Side-chain replacements in a nanobody directed at a Sel1 repeat protein

The target was a Sel1 repeat family protein from Chryseobacterium, possibly a single domain of it. Its site was largely helical and mixed acidic side chains with hydrophobic ones.

Target sequence: MFSCRTDPKNKDRDEFDAALIKKSSDLQLSGEYEALIELNIEYLKKAAKMGYKEGIGLCYLNMAEVNVSAGNYEKALFFSIKQKKI

The starting binder was a nanobody of 126 residues: QVQLVESGGGLVQAGGSLRLSCAASGNLGILAIMGWYRQTPGSQRELVATIVVVGSRAAGNTNYVDSVKGRFTISGDNAKNTVYLQMSSLKPEDTAVYYCNLVKKRGVFGPGINYWGQGTQVTVSS

Backbone model:
């Protein structure tokens, strides 16, 4: 018997991922990079409280990409390294 | 490098069902988009369905082309790095080579690195 309803943590993690991906996409499309950084800092704290390592990784991935877009290559490398340690 | 191996294709009568599998190996990164495309001779590949994969977990973020909504379901098995396409109520027009695709993302937006499987033939007879 398979189950899509199994672990409550998986539901919370799916909701986290969906919200972060959607909101990050919208802000990136509108070029709102400061708001994008703020969003990912907020979600980083949320992922930490949840014990959600992959969520922390998503946030670092987004922060690396934002800094590439802004030409801040030292910061982009910093966040890229952090997400790879996840 | 990522490698994708499809299986589950074959010959089936109209109204029947098949389940395609795509096993991924290699470093998928933290964020990937996995999915299925299909192609008939003389045409471009058509997107069929996608699913977001975070870490090794296939999340519930799915998308479908209108012509398969309600008939096809994409899902994943997190333990096996495998994505499935459950195809039901098959029609002759579903006949195609089905390709597994994985896009390895460096962020939630922008381009990624595309990987493709070899394809598996699905033939639906009337």
């Amino acid at each position: 018997m398979f189950s899509c309803r199994t672990d409550p943590k998986n539901k919370d993690r799916d909701e986290f991922d969906a919200a972060l991906i959607k909101k990050s996409s919208d802000l990136q499309l509108s070029g709102e990079y400061e708001a994008l950084i703020e969003l990912n800092i907020e979600y980083l704290k949320k992922a930490a409280k949840m014990g959600y390592k992959e969520g922390i990784g998503l946030c670092y991935l987004n922060m690396a990409e934002v800094n590439v877009s802004a030409g801040n290559y030292e910061k982009a490398l910093f966040f890229s390294i952090k997400q790879k340690k996840i | 490098q990522v490698q994708l191996v499809e299986s589950g294709g074959g010959l089936v009568q109209a109204g029947g069902s098949l389940r395609l599998s795509c096993a991924a190996s290699g470093n998928l990164g933290i964020l990937a988009i996995m999915g299925w495309y299909r192609q008939t001779p003389g045409s471009q590949r058509e997107l069929v369905a996608t699913i977001v994969v975070v870490g090794s977990r296939a999340a519930g973020n799915t998308n479908y082309v209108d012509s398969v909504k309600g008939r096809f379901t994409i899902s994943g098995d997190n333990a096996k790095n495998t994505v499935y396409l459950q195809m039901s109520s098959l029609k002759p027009e579903d006949t195609a080579v089905y390709y597994c695709n994985l896009v390895k993302k460096r962020g939630v937006f922008g381009p990624g690195i595309n990987y493709w499987g070899q394809g598996t033939q699905v033939t639906v007879s009337s």

Residues are numbered sequentially along each chain, without an antibody numbering scheme. All structures were modelled, and binding effects were predicted from those models rather than measured. Each mutant was compared with its parent, the best design up to that point. Replaced residues always belong to the binder.

1. The first mutant had threonine in place of Ile33, a CDR1 residue with no steady target contact. Its predicted affinity came out about even with the parent's. Threonine made no steady contact either, which probably explained the indifference. The parent was kept.

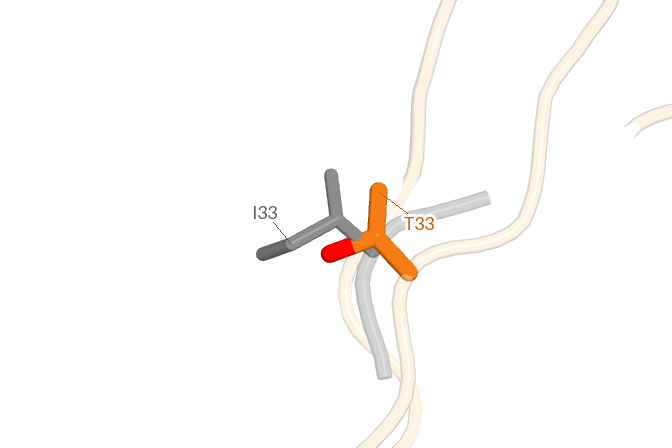
Threonine in place of Ile33, with the old side chain gray and the new one orange; target residues, blue in these close-ups, are too distant to appear. Dashes in these pictures mark polar contacts in a single prediction; some don't hold up in repeat predictions, and the text doesn't count them.

2. CDR2 received phenylalanine in place of Val52, which grazed target Ile21, and alanine in place of Val54, which lay against target Asp17 and Leu58. The pair rendered the binder far less potent in the prediction. No reliable pose emerged. Crowding at 52 or lost packing at 54 could have been responsible.

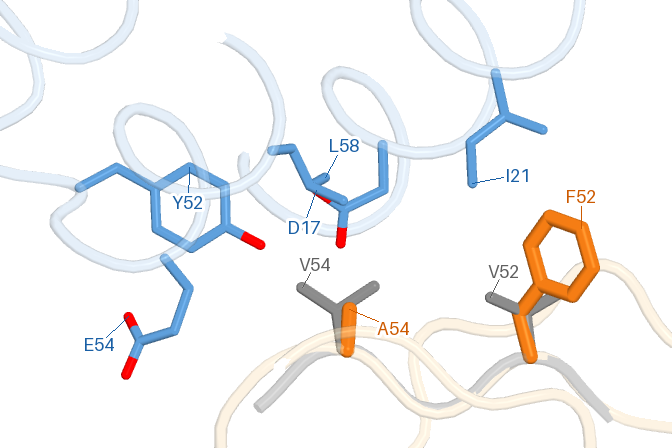
Phe52 and Ala54 laid onto the parent's pose, with target Asp17, Ile21 and Leu58.

3. This mutant combined threonine in place of Ile30, lysine in place of Val54 and tyrosine in place of Arg57. Ile30 had rested on target Glu54, Gly57 and Leu61, and Val54 on Asp17 and Leu58. Arg57 had touched target Arg13, formed salt bridges with Asp14 and Asp17, and hydrogen-bonded to Tyr52. The modelled target was engaged far worse than by the parent. The pose was uncertain, plausibly because two hydrophobic contacts and a charge pairing were disturbed at once.

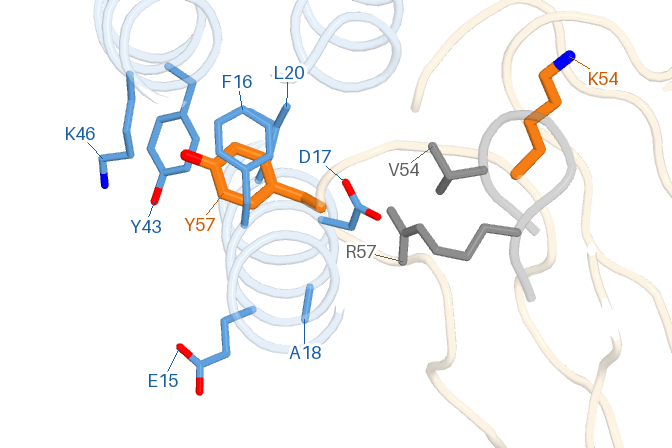
Tyr57 and Lys54 laid onto the parent's pose, near target Glu15, Asp17 and Leu20.

4. Leucine was put in place of Gly55, a CDR2 residue that only brushed target Glu54. The predicted binding verdict was strongly unfavorable. No convincing complex was found, and glycine's slight contact did not explain why.

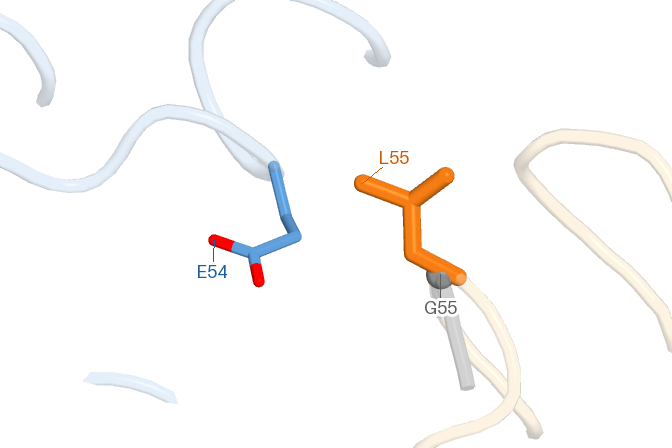
Leucine in place of Gly55, beside target Glu54.

5. CDR3 took glutamate in place of Gly107, which skimmed target Leu61, Asn62 and Glu65, and leucine in place of Phe109, which packed against Gln28, Leu36 and Glu65. The computed result read as a large loss in affinity. The binder found no settled position. An acid near Glu65 may have been repelled, and leucine offered less surface than the aromatic ring.

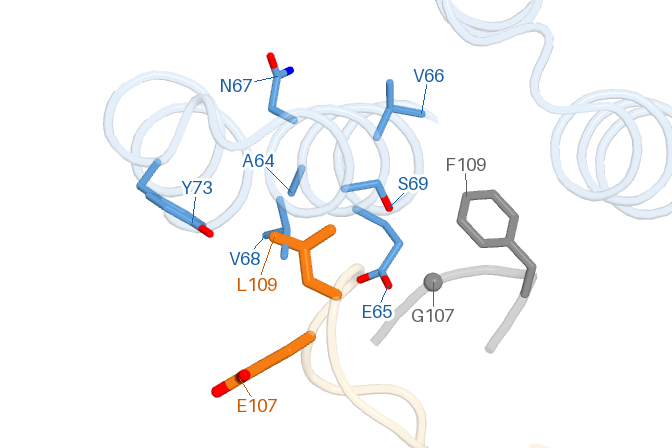
Leu109 and Glu107 laid onto the parent's pose, near target Glu65, Val66 and Ser69.

6. Glutamate in place of Val54, the neighbor of target Asp17 and Leu58, was paired with alanine in place of Gly55, at the edge of target Glu54. Predicted affinity came out far behind the parent's. No dependable pose remained. A carboxylate between two target acids was a likely liability, though alanine's share was unknown.

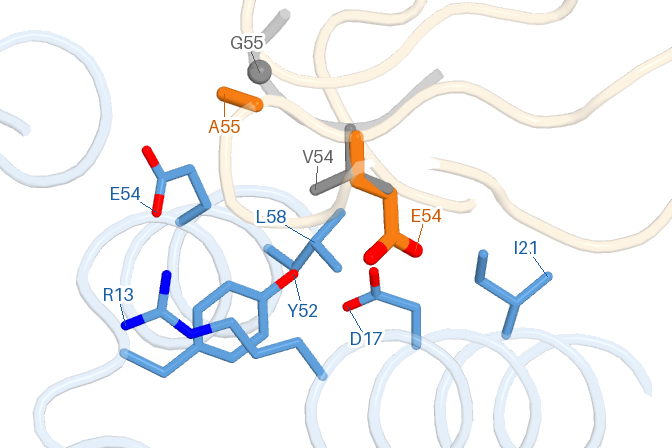
Glu54 and Ala55 laid onto the parent's pose, with target Asp17, Glu54 and Leu58.

7. Serine was tried in place of Gly55, again beside target Glu54. It rendered the binder far less potent in the model. The pose was unresolved, and since serine is small, bulk alone seemed a poor explanation.

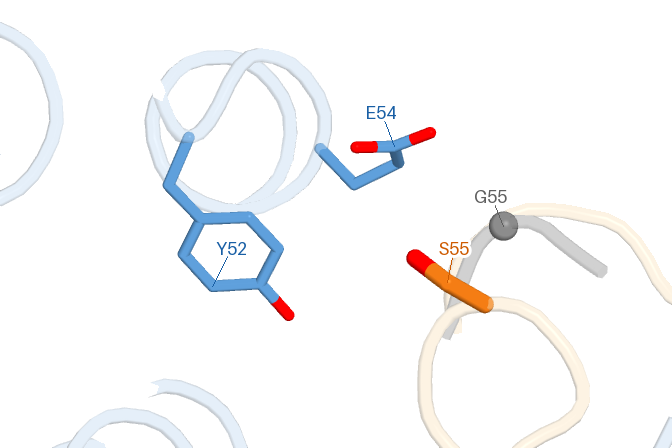
Serine in place of Gly55, near target Tyr52 and Glu54.

8. Threonine in place of Val54 exchanged a methyl group for a hydroxyl where the binder met target Asp17 and Leu58. The target was predicted to be engaged far worse. No trustworthy pose was obtained. The two side chains have nearly the same shape, so the position probably needed a nonpolar surface against Leu58.

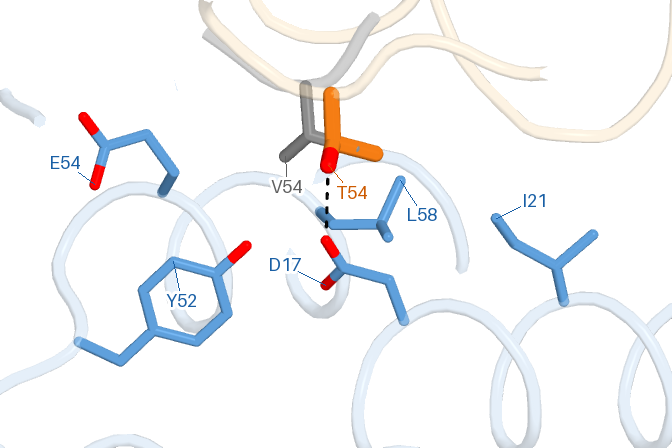
Threonine in place of Val54, among target Asp17, Ile21 and Leu58.

9. Two CDR3 replacements came together: arginine in place of Lys105, which grazed target Leu61, and alanine in place of Val108, which packed against Ile21 and Asn62 and hydrogen-bonded to Asn62 through its backbone. The computed verdict was favorable, and this mutant became the parent. Arg105 had no steady contact, while Ala108 kept Ile21 and the backbone bond. Binder Gly60 and Asn61 gained hydrogen bonds to target Asp14, and Phe109 reached Ser24, although binder Leu31 left Leu61. A small reseating of the binder may have underlain the gain, which could not be assigned to either replacement.

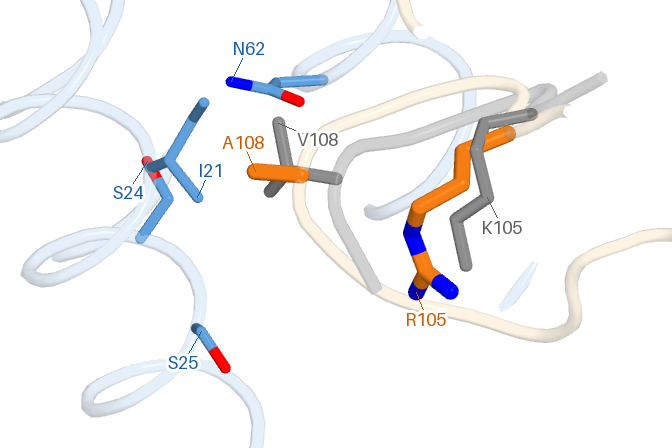
Ala108 and Arg105, with target Ile21, Ser24, Ser25 and Asn62.

10. Lysine was introduced in place of Gly55, still in marginal contact with target Glu54. The prediction suggested no real difference in affinity, and the parent was kept. Lysine lay along Glu54, and binder Ile30 reached target Ile86. Glycine was thus not indispensable. Opposite charges may have offset the cost of a side chain, but the parent had also changed since leucine and serine were tried.

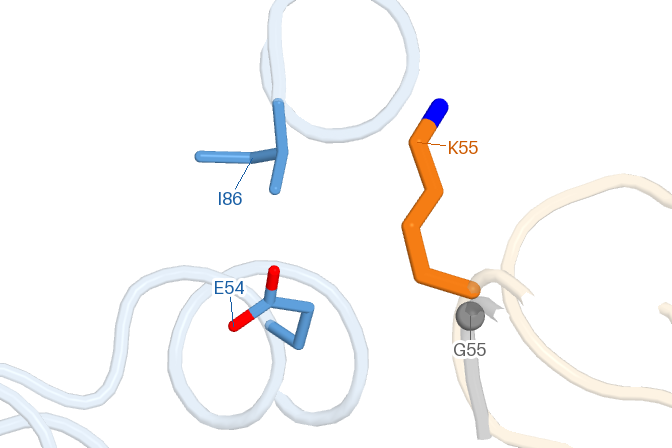
Lysine in place of Gly55, with target Glu54 and Ile86.

11. This mutant had lysine in place of Arg106, a CDR3 residue salt-bridged to target Glu65, and methionine in place of Ala108, which contacted Ile21 and Asn62. Its predicted affinity fell far behind the parent's. No clear pose resulted. Methionine may have been too long, and lysine, though still positive, lacked arginine's ability to form paired hydrogen bonds with a carboxylate.

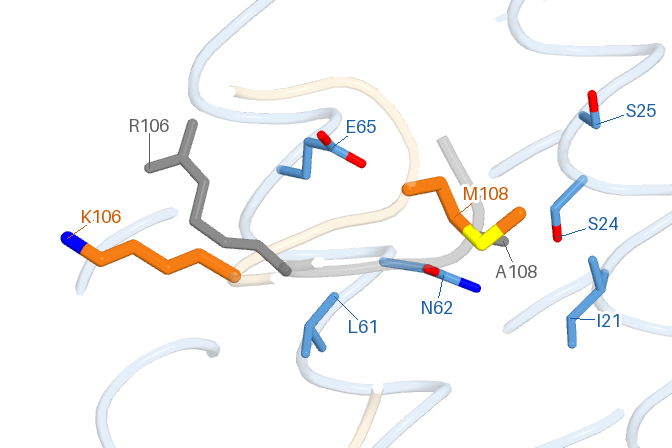
Met108 and Lys106, with target Ile21, Asn62 and Glu65.

12. Lysine in place of Arg57, the partner of target Asp14, Asp17 and Tyr52, accompanied phenylalanine in place of Ala108, next to Ile21 and Asn62. Together they made the binder far less potent by computation. The complex could not be modelled with confidence. Lysine could probably not serve three partners, and the ring may have overfilled the space at 108.

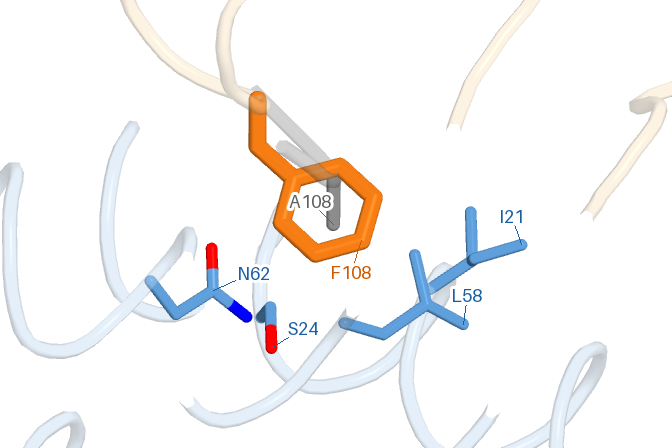
Phenylalanine in place of Ala108, among target Ile21, Ser24, Leu58 and Asn62.

13. CDR3 received lysine in place of Arg106, lysine in place of Gly107 and arginine in place of Phe109. Arg106 had paired with target Glu65, Gly107 had brushed Leu61 and Asn62, and Phe109 had covered a patch including Leu36 and Val66. Modelled engagement was far worse than the parent's. No secure pose was found. Charge probably suited the hydrophobic patch poorly, though the three effects were inseparable.

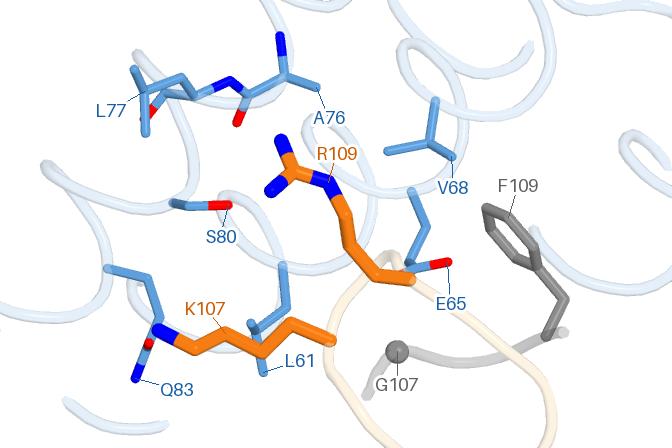
Arg109 and Lys107 laid onto the parent's pose, near target Leu61, Glu65 and Val68.

14. Threonine was put in place of Ala59, a CDR2 residue in faint contact with target Asp14. The predicted verdict was strongly favorable, and the mutant became the parent. Threonine touched Asp14 and Asp17 only lightly, too little to explain so large a gain. It may have steadied the loop carrying Arg57.

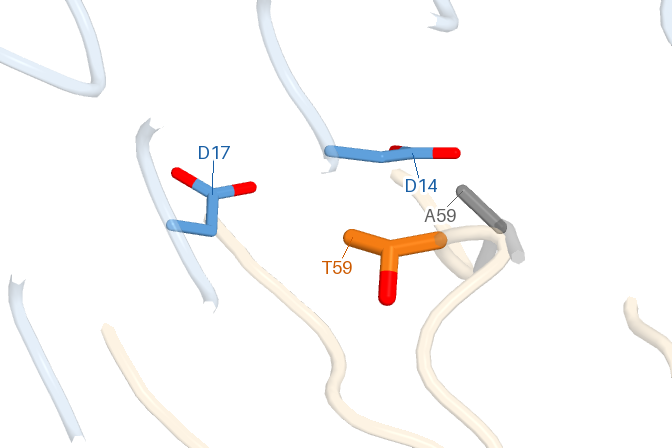
Threonine in place of Ala59, beside target Asp14 and Asp17.

15. The next mutant had valine in place of Ile30, valine in place of Ala108 and proline in place of Gly110. Ile30 had lain on target Gly57, Leu58 and Leu61, Ala108 had met Ile21 and Asn62, and Gly110 had no steady contact. The computation pointed to a gain in affinity, and all three were carried forward. Val30 kept both leucines and traded Gly57 for Gln83. The restored Val108 retained its backbone bond and packed against Ile21, Ser24, Ser25, Gln28 and Asn62, while Pro110 grazed Gln28. Binder Arg57 added packing with target Arg13 and Tyr52, and Phe109 exchanged Ser24 and Asn62 for Tyr33. Fuller packing and a stiffer CDR3 were both plausible causes.

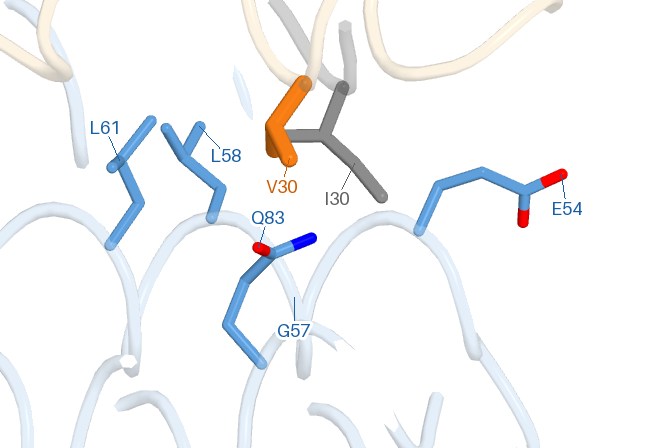
Valine in place of Ile30, with target Leu58, Leu61 and Gln83.

16. Lysine in place of Arg106 and lysine in place of Gly107 were combined with glycine in place of Pro110. The old residues had respectively paired with target Glu65, skimmed Leu58, Leu61 and Asn62, and grazed Gln28. Predicted affinity came out far behind. The pose was indeterminate even with Phe109 retained, perhaps through crowding at 107, weaker pairing at 106 or a looser loop.

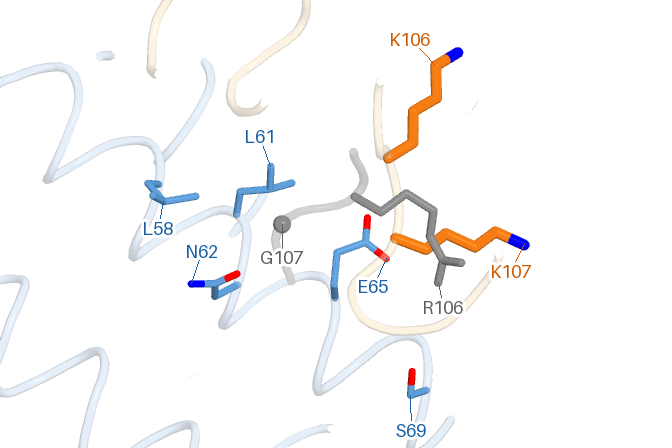
Lys106 and Lys107 laid onto the parent's pose, near target Leu61, Asn62 and Glu65.

17. Arginine in place of Val54, which touched target Asp17, Glu54 and Leu58, came with methionine in place of Phe109, which touched Gln28, Tyr33, Leu36, Glu65, Val66 and Ser69. The pair rendered the binder far less potent in the prediction. The pose shifted. Arg54 formed a salt bridge with Asp17 and a hydrogen bond to the backbone of Glu54 but left Leu58, as did binder Val30. Met109 reached only Ser24, Gln28 and Leu36. The new polar bonds apparently did not repay the lost packing.

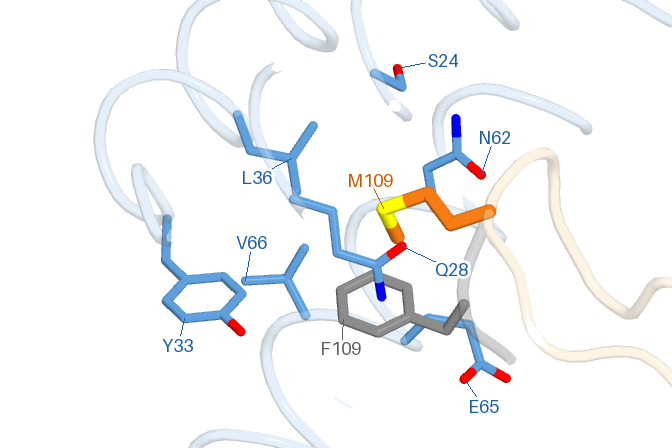
Methionine in place of Phe109, among target Gln28, Tyr33, Leu36 and Val66.

18. This mutant had tyrosine in place of Gly55, at the fringe of target Glu54; phenylalanine in place of Arg106, the partner of Glu65; and tyrosine in place of Phe109, on the patch around Leu36. The modelled target was engaged worse than by the parent. Tyr55 packed against Glu54, Gly57 and Ile86 and hydrogen-bonded to the backbone of Gln83. However, Phe106 could form no salt bridge, Tyr109 left Tyr33, Leu36, Val66 and Ser69, and binder Arg57 lost its bridge to Asp14. These losses probably outweighed the additions.

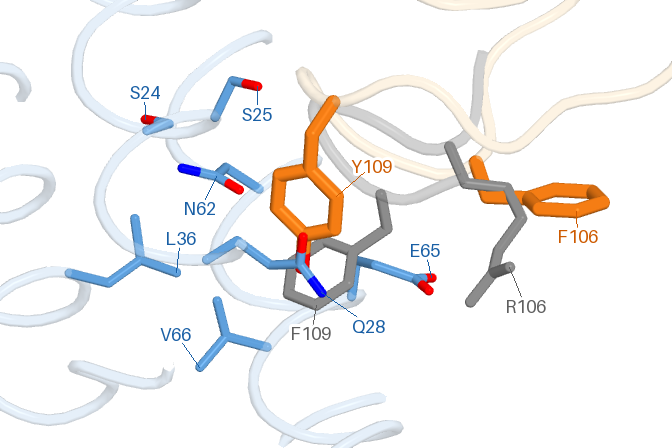
Tyr109 and Phe106, with target Ser25, Gln28, Leu36 and Glu65.

19. Leucine was put in place of Val108, which fitted among target Ile21, Ser24, Ser25, Gln28 and Asn62. The predicted verdict was strongly unfavorable. Leucine touched only Ile21 and Asn62, and the backbone hydrogen bond disappeared. Binder Arg106 also lost its salt bridge to Glu65, and Phe109 its contact with Tyr33. The longer side chain probably displaced the loop, consistent with the mutants containing methionine or phenylalanine here.

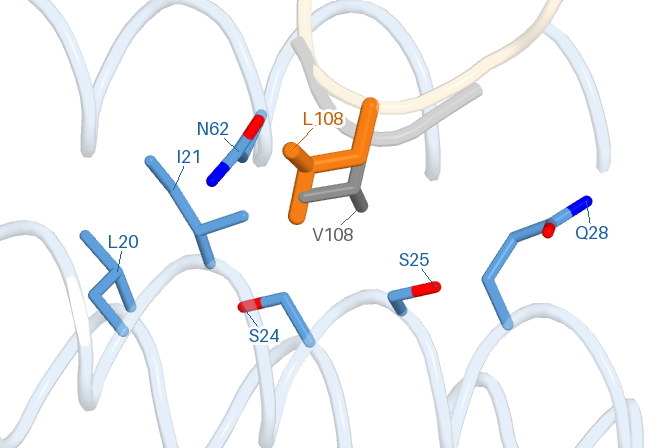
Leucine in place of Val108, among target Ile21, Ser24, Gln28 and Asn62.

The best design was mutant 15, which differed from the start by Val30, Thr59, Arg105 and Pro110. It was predicted to bind far better than the starting nanobody, with a confidently modelled interface.

Its sequence was: QVQLVESGGGLVQAGGSLRLSCAASGNLGVLAIMGWYRQTPGSQRELVATIVVVGSRATGNTNYVDSVKGRFTISGDNAKNTVYLQMSSLKPEDTAVYYCNLVKRRGVFPPGINYWGQGTQVTVSS

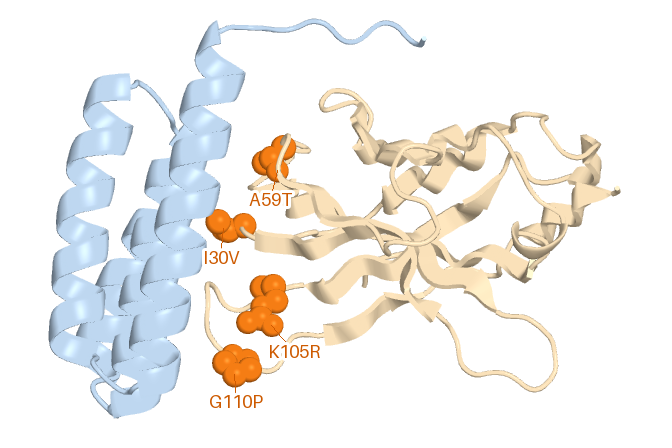
The final complex, with the target pale blue, the binder pale orange and the side chains that differ from the start as orange spheres.

The predictions favored a binder that paired arginines with the target's acids and fitted nonpolar side chains closely between them. Binder Arg57 served target Asp14, Asp17 and Tyr52, and Arg106 served Glu65, although neither was replaced alone. Binder Val30, Leu31 and Val54 covered target Leu58, while Phe109 spread over Tyr33, Leu36 and Val66. Position 108 suited a small residue, valine or alanine, that preserved the backbone bond to target Asn62. Threonine was favored at 59, despite its light contacts.

The clearest things to avoid were a polar side chain at 54, a side chain larger than valine at 108, and leucine or serine at 55. Replacing Arg57, Arg106, Gly107 or Phe109 was also disfavored, though on evidence from combined replacements only.